Ranked variants of a minibinder against FlbT

The target is the flagellar biosynthesis repressor FlbT from Hyphomonas.

Target sequence: MPLKLSLKPGETFVVNGAVVRNGDRRGVLLLENQARVLREKDILRPTDATTPVRRAYFAVMQMYLLGEIDGPAYTQAAEAITTLLATVQSPAEREAVLEISADVAAADLYRALSRCRKLMALETNGAG

Starting binder: MREAFEKVMREVGEAAALGTPASLEAAAFFDRQFKEIYAAGDEGKLRRLSYIFRFALRYLESQ

Folding the sequences together gives this model.
């Protein structure tokens, strides 16, 4: 089934490494084939990867954008996920991190990113 | 695949033996995941999750 992207006016996203910006109207794109898609708001800059959860997100994001499930990006993601696991304090947060590890192992990287974003939202102020 | 599974299940036991809340939760999660993966016969997922788990085990042992 094709991936459906509903786009706001002016919204930017990445498709397979290409930066795409929607025009002045709301639109819908159907991606007929497999592609690595990430909206600009979900791209984390290296300078913003300042907490354990943000570092895990950044590493998984690199795997996703590069299409790399084994190799240096994967090694970095494994280390960042284990560091994050050691730092979260609640059982619910630990379960979420463990689920991220399973998604990465399954190469379900978009889902892994979604789980990371939920944990990042709990940080609210991002202070170190 | 069976040898890899048996090896990693012994290592999961080692993680549980550390006894901290984090290690116990991780061990329980990985135990369930590896058993499900083995039943499904998914060698690629077993290899990848085992790699992540070994990072986690080394880190938990250092804490």

Every structure and outcome here comes from computational prediction rather than measurement.

1. Q33F+R48L. Binder Gln33, on helix 2, only grazes target Ala102. Binder Arg48, on helix 3, lies against target Ile69, Tyr74 and Ala105, with hydrogen bonds from its backbone to Tyr74 and from its side chain to the Ala105 backbone. Basically, the pair pushes predicted binding downward, so the start remains the running best. The mutant cannot be placed reliably on the target. Losing the arginine's network is a plausible cause, but the two mutations are not separated here.

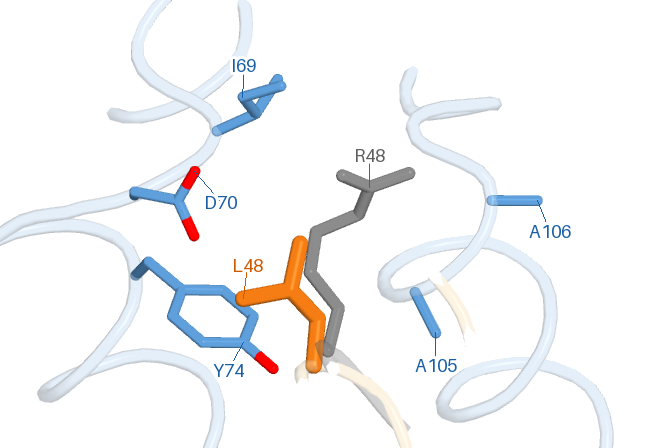
R48L laid onto the earlier design's pose, with the old side chain gray, the new one orange, and target residues including Ile69, Tyr74 and Ala105 blue. Dashes in these pictures mark polar contacts in a single prediction; the text counts only contacts that most of the models share.

2. F29M. Binder Phe29, on helix 2, rests on target Leu98, Glu99 and Ala102. The sequence containing F29M is predicted to bind more loosely, and is dropped. No dependable binding geometry emerges. Methionine is still hydrophobic, so the likely lesson is that this stretch of target helix prefers a broad, rigid ring to a flexible chain.

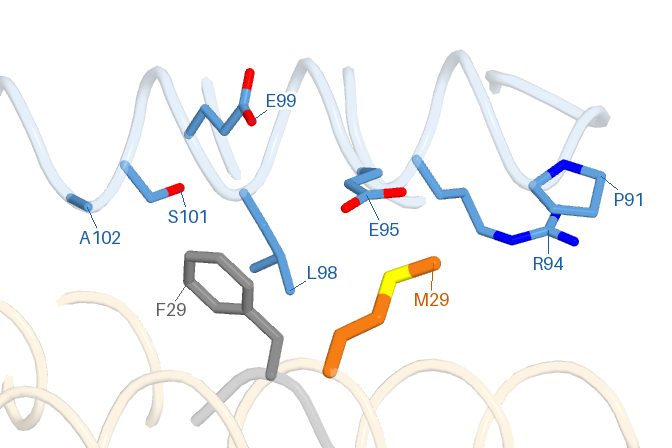
F29M, with target residues including Leu98, Glu99 and Ala102.

3. F30W+L49F. Binder Phe30, on helix 2, contacts target Leu98, while binder Leu49, on helix 3, meets target Ser101 and Ala105. For this variant, the modelled interface binds worse, and neither mutation is kept. Its position on the target is uncertain. Enlarging both side chains may crowd the interface, though either alone could be responsible.

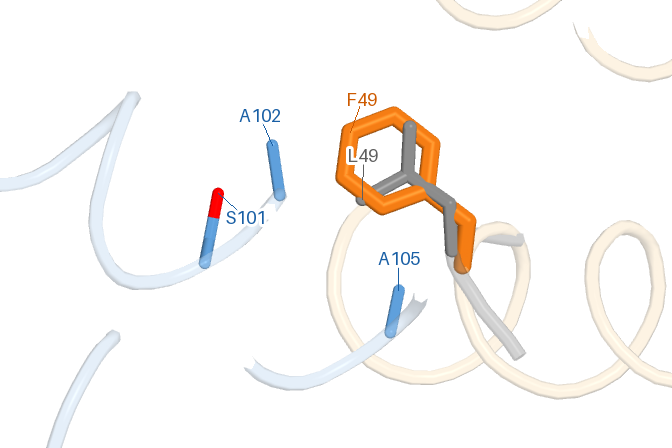
L49F, with target Ser101, Ala102 and Ala105.

4. F29H. This replaces the binder phenyl ring that covers target Leu98, Glu99 and Ala102. Predicted affinity falls relative to the running best, so Phe29 stays. There is no trustworthy complex to inspect. Histidine is flat but smaller and more polar, which, taken with the methionine result, suggests that the site wants both ring shape and hydrophobicity.

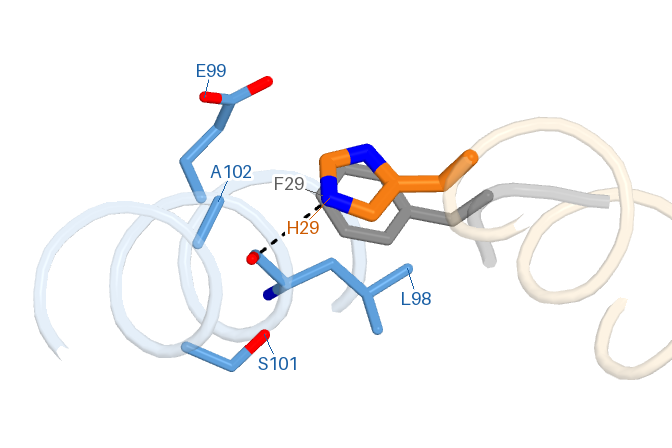
F29H, with target Leu98, Glu99, Ser101 and Ala102.

5. I52H. Binder Ile52, on helix 3, sits against target Ala78 and Ser101. Basically, I52H pushes computed binding downward, and is discarded. The prediction does not settle on a clear arrangement. My reading is that a polar ring fits poorly between these small target residues, where it could be buried without suitable hydrogen-bond partners.

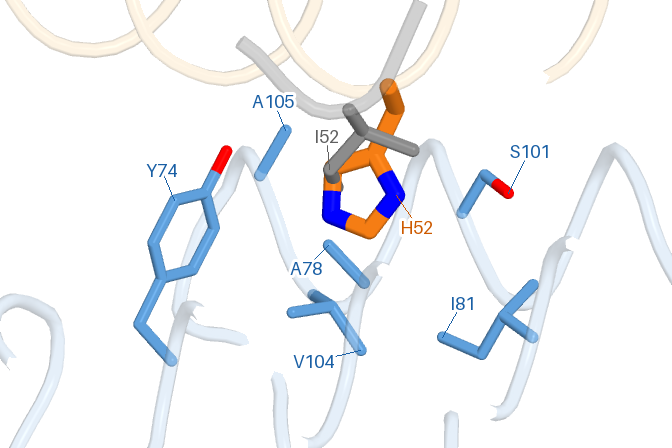
I52H, with target residues including Tyr74, Ala78, Ser101 and Val104.

6. Y59F. Binder Tyr59, near the end of helix 3, contacts target Ala86. The sequence containing Y59F is expected to bind about as tightly, so the running best is unchanged. Phe59 keeps that contact and also reaches target Thr82. The ring probably does the useful work, with the hydroxyl contributing little.

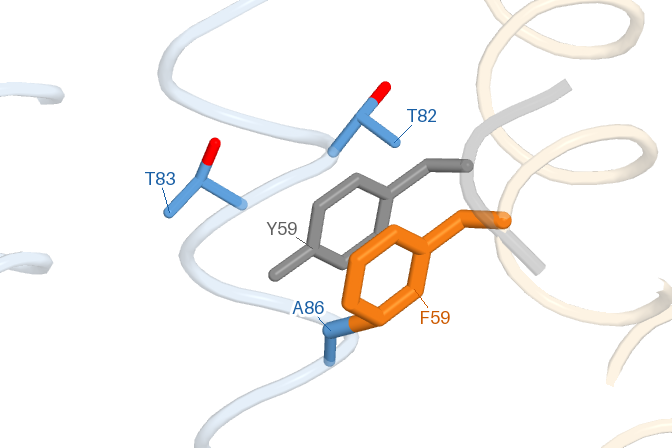
Y59F, with target Thr82, Thr83 and Ala86.

7. L49Y. Binder Leu49 lies against target Ser101 and Ala105. For the L49Y variant, the modelled interface binds much the same, and leucine stays. Tyr49 retains both partners, adds target Ala102 and hydrogen-bonds to Ser101. Elsewhere, binder Tyr59 gains contact with target Thr82 and a hydrogen bond to Thr83. These extra contacts bring no clear benefit, perhaps because burying polar groups costs about as much as their bonds return.

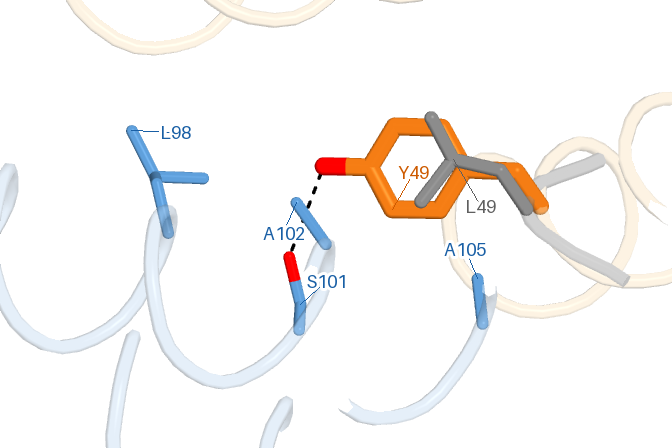
L49Y, with target Leu98, Ser101, Ala102 and Ala105.

8. Y51R. Binder Tyr51, on helix 3, leans on target Tyr74 and Ala78. Predicted affinity stays about level with the running best, and the mutation is not adopted. Arg51 still meets Tyr74 but trades Ala78 for contact and a hydrogen bond with target Thr75. Since such different side chains perform alike, the tyrosine ring seems to offer nothing special.

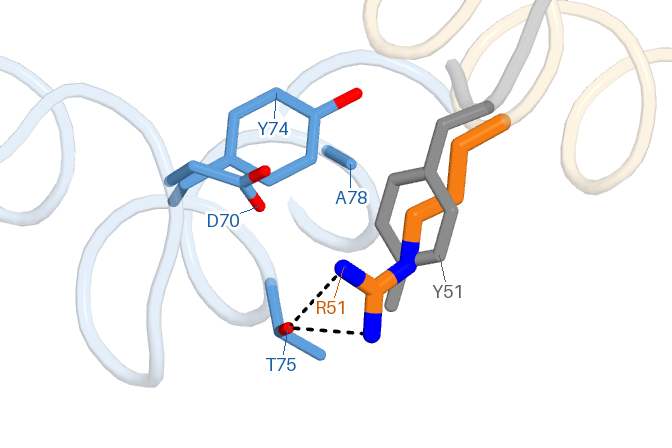
Y51R, with target Asp70, Tyr74, Thr75 and Ala78.

9. A22G. Binder Ala22, on helix 2, just brushes target Arg94. Basically, A22G moves predicted binding almost nowhere, so the running best stands. Glycine has the same marginal contact. The alanine methyl presumably reaches too little of the arginine for its removal to matter.

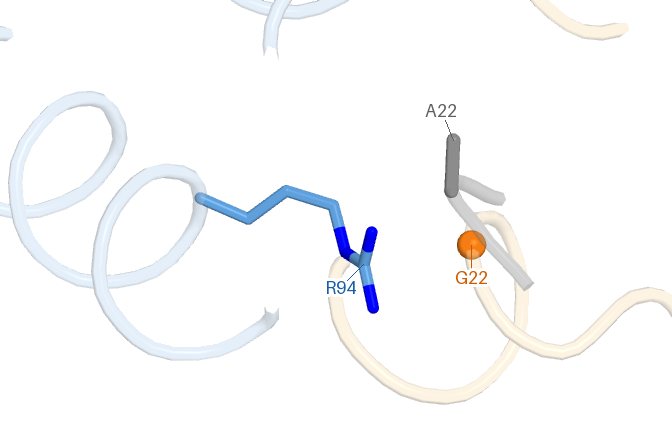
A22G, with target Arg94.

10. R47H. Binder Arg47, on helix 3, forms a salt bridge with Asp70 in a target loop. The sequence containing R47H is predicted to bind with roughly unchanged tightness, and is not carried forward. His47 makes no consistent contact with the target. The bridge therefore looks dispensable, as ion pairs often are when water can compete for both charges.

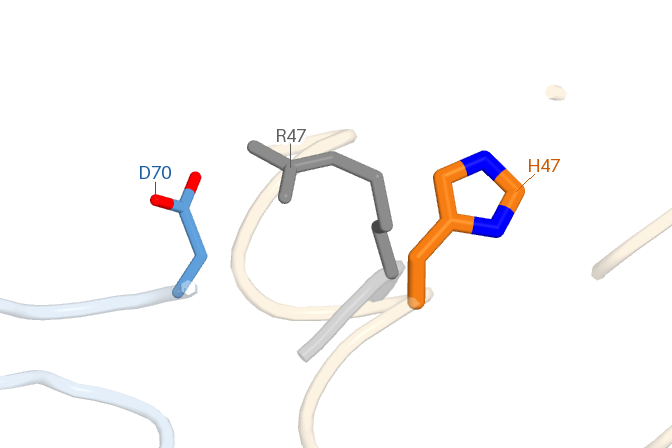
R47H, with target Asp70.

11. F30V. This shrinks the binder side chain that meets target Leu98. For the F30V variant, the computed interface binds worse, so Phe30 is retained. The placement is too uncertain to read contacts from. Valine may be too short to reach the leucine, and its beta-branching could also make the binder's helix 2 less stable.

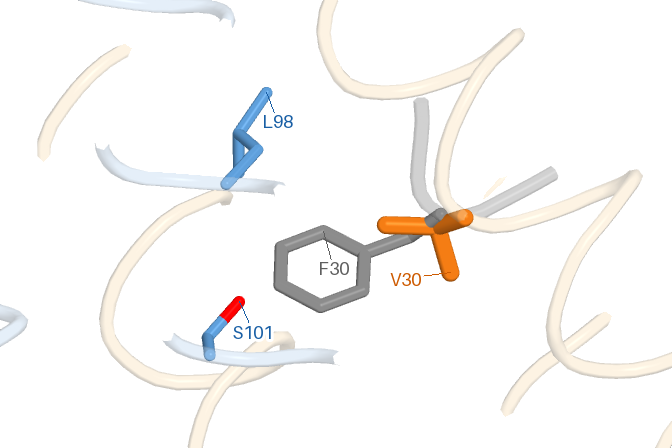
F30V, with target Leu98 and Ser101.

12. R48M. Binder Arg48 contacts target Ile69, Tyr74 and Ala105 and is hydrogen-bonded to the latter two. Expected affinity falls relative to the running best, which is still the start. No convincing docked arrangement results. Methionine offers a long nonpolar chain but cannot donate a side-chain hydrogen bond to the Ala105 backbone, so the arginine's charged head group probably matters. That would also fit the mutant containing R48L.

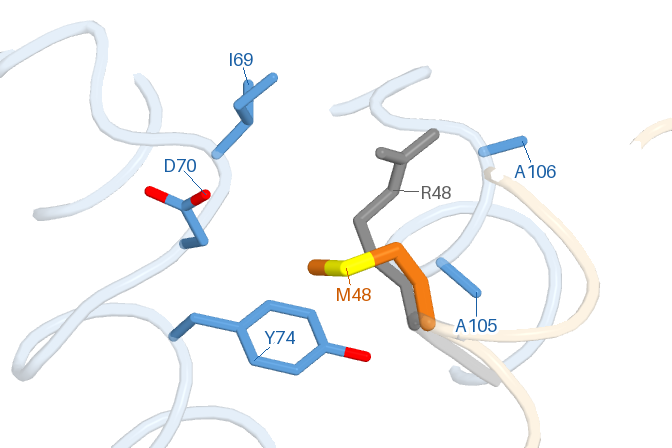
R48M, with target residues including Ile69, Asp70, Tyr74 and Ala105.

13. Y51G. This removes the binder ring lying against target Tyr74 and Ala78. Basically, Y51G pushes predicted binding upward, and the mutant becomes the running best. Gly51 only skims Tyr74, so its own contacts do not explain the gain. Tyrosine and arginine are both bulky and ranked alike, and it may be that clearing this space lets helix 3 sit more comfortably against the target.

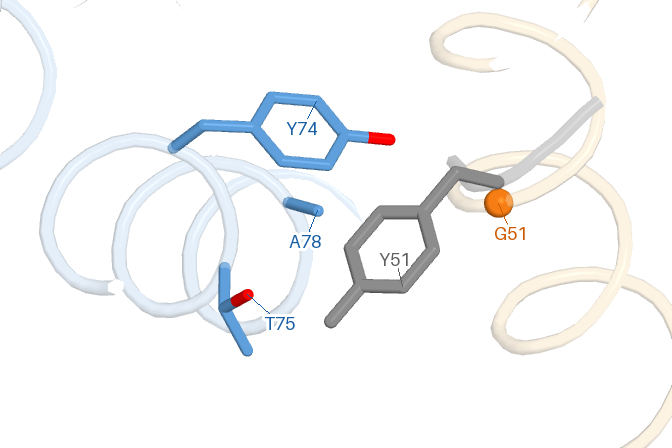
Y51G, with target Tyr74, Thr75 and Ala78.

14. Q33W. In the Y51G background, binder Gln33 makes only glancing contact with target Ala102. The sequence containing Q33W is predicted to bind more loosely, so glutamine stays. The model gives no reliable binding mode. A lightly contacting position does not necessarily have spare room, and the large indole may obstruct the approach of helix 2.

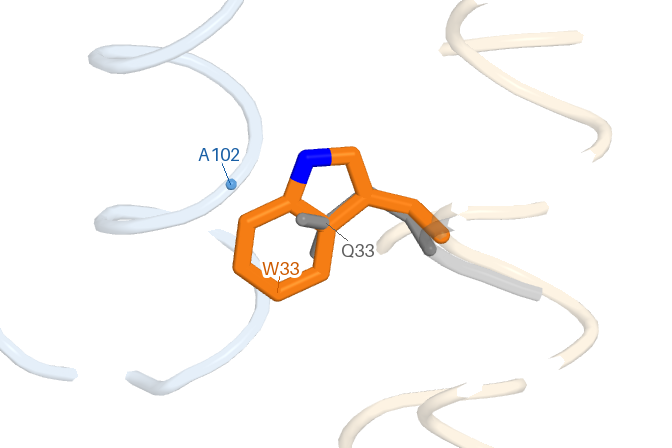
Q33W, with target Ala102.

15. A22V. Binder Ala22 is only just within reach of target Arg94. For the A22V variant, the modelled interface binds far better, making A22V+Y51G the running best. Val22 now sits properly against Arg94. An arginine has a hydrocarbon stem below its charge, and valine's extra methyl groups probably cover surface that neither alanine nor glycine can reach.

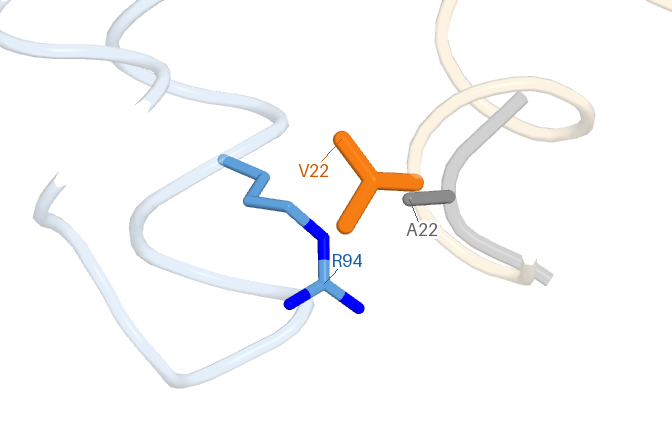
A22V, with target Arg94.

16. Q33F. Binder Gln33, still at the edge of target Ala102, changes to phenylalanine with no accompanying mutation. Predicted affinity falls sharply relative to the running best, and the mutant is rejected. Phe33 does press against Ala102, and binder Phe55 picks up target Thr75, so the contacts do not explain the loss. As with tryptophan, an aromatic ring here may disturb the overall fit or the binder's own structure.

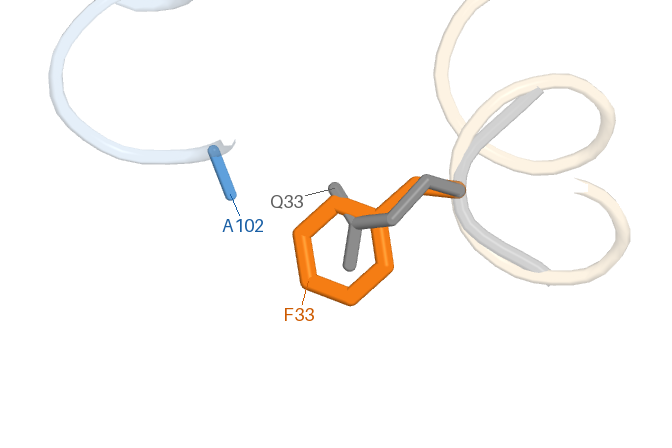
Q33F, with target Ala102.

17. F30Q+Q33V. Binder Phe30 rests on target Leu98, and binder Gln33 lightly touches target Ala102. Basically, the pair pushes computed binding steeply downward, and A22V+Y51G remains the running best. The complex is too poorly defined to assign new contacts. Losing the hydrophobic ring at position 30 would fit the F30V result, but Q33V may share the blame.

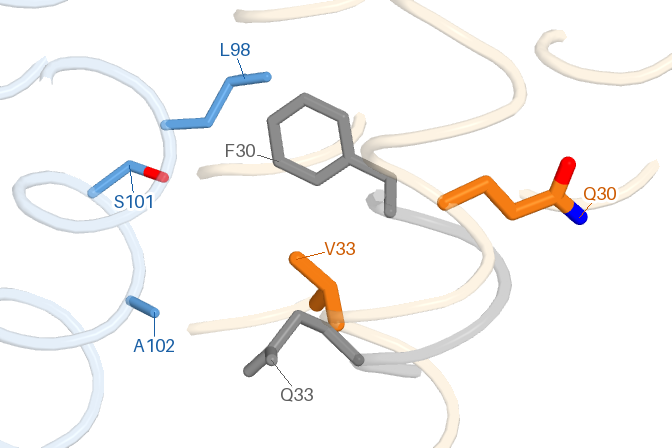
F30Q+Q33V laid onto the earlier design's pose, with target Leu98, Ser101 and Ala102.

18. E25Q+I52L. Binder Glu25, on helix 2, forms a salt bridge with target Arg94. In the running best, binder Ile52 contacts target Tyr74, Ala78, Ser101 and Val104. The sequence containing both mutations is predicted to bind more tightly and becomes the running best. Gln25 lies against target Pro91 and Arg94, hydrogen-bonding to the Pro91 backbone and to target Glu95. Leu52 keeps the isoleucine's partners, adds target Ala105 and forms a hydrogen bond to Tyr74 through its own backbone. Binder Arg32 gains a salt bridge with Glu95, binder Arg48 loses one it had with target Asp70, and contact with target Thr82 passes from binder Phe55 to Tyr59. A neutral amide may suit the neighborhood of Glu95 better than an acid, and leucine may fill its site better, but neither mutation can be credited alone.

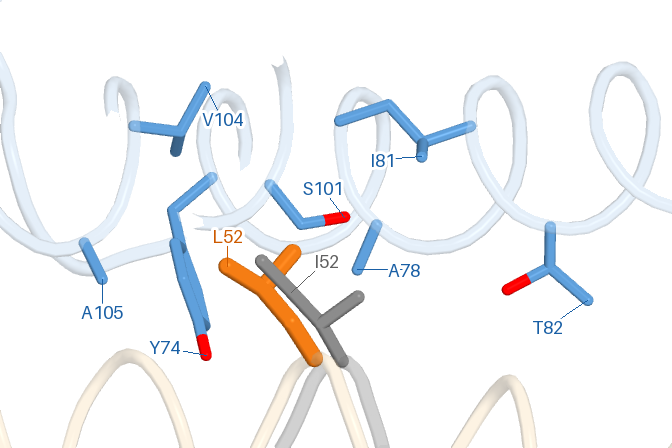
I52L, with target residues including Tyr74, Ala78, Ser101, Val104 and Ala105.

19. Q33G+G51S. Binder Gln33 and Gly51 make only faint contact with target Ala102 and Tyr74, respectively. For this variant, the modelled interface binds far worse, and neither mutation is kept. Gly33 has no lasting target contact, while Ser51 still just grazes Tyr74. Along helix 3, binder Lys45 loses target Ala105, binder Leu49 loses target Ser101, and the backbone hydrogen bond from binder Leu52 to Tyr74 disappears. Glycine could loosen helix 2, or serine could shift helix 3, and this pair cannot distinguish the two.

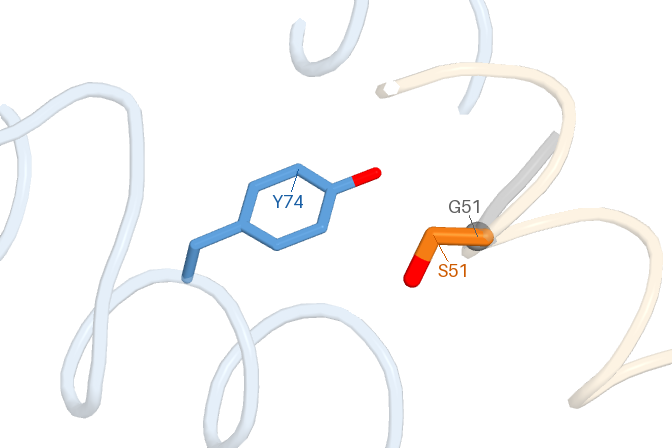
G51S, with target Tyr74.

The best design overall is mutant 18, which carries A22V+E25Q+Y51G+I52L. Its predicted binding is far better than that of the start, and its interface is modelled with confidence.

Final binder: MREAFEKVMREVGEAAALGTPVSLQAAAFFDRQFKEIYAAGDEGKLRRLSGLFRFALRYLESQ

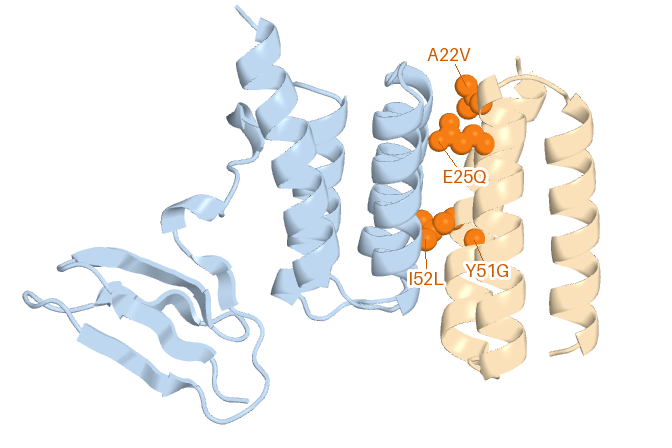
The whole final complex, with the target pale blue, the binder pale orange, and the side chains that differ from the start as orange spheres.

On binder helix 2, the predictions favor hydrophobic cover for the target helix running through Arg94, Leu98 and Ala102. Valine at binder position 22 gives the largest gain from a single mutation, apparently by reaching Arg94. Positions 29 and 30 both do best with phenylalanine among the residues tried. Binder Gln25, favored together with Leu52, supplies hydrogen bonds to target Pro91 and Glu95, and binder Arg32 also pairs with Glu95. Binder Gln33 is worth keeping despite its faint contact, since every mutant that changes it ranks lower.

On binder helix 3, the predictions favor arginine at 48 against target Ile69, Tyr74 and Ala105, an aliphatic side chain at 52 between target Ala78 and Ser101, and glycine at 51 beside Tyr74. Binder positions 47, 49 and 59 are more forgiving, accepting histidine, tyrosine and phenylalanine, respectively, with little predicted change.

The substitutions to avoid in the binder, going by these models, are methionine or histidine at 29, a short side chain at 30, large aromatics at 33, a nonpolar replacement at 48 and histidine at 52. Additional contacts alone are a poor guide, because the predictions appear to reward side chains whose size and polarity let both helices sit well on the target.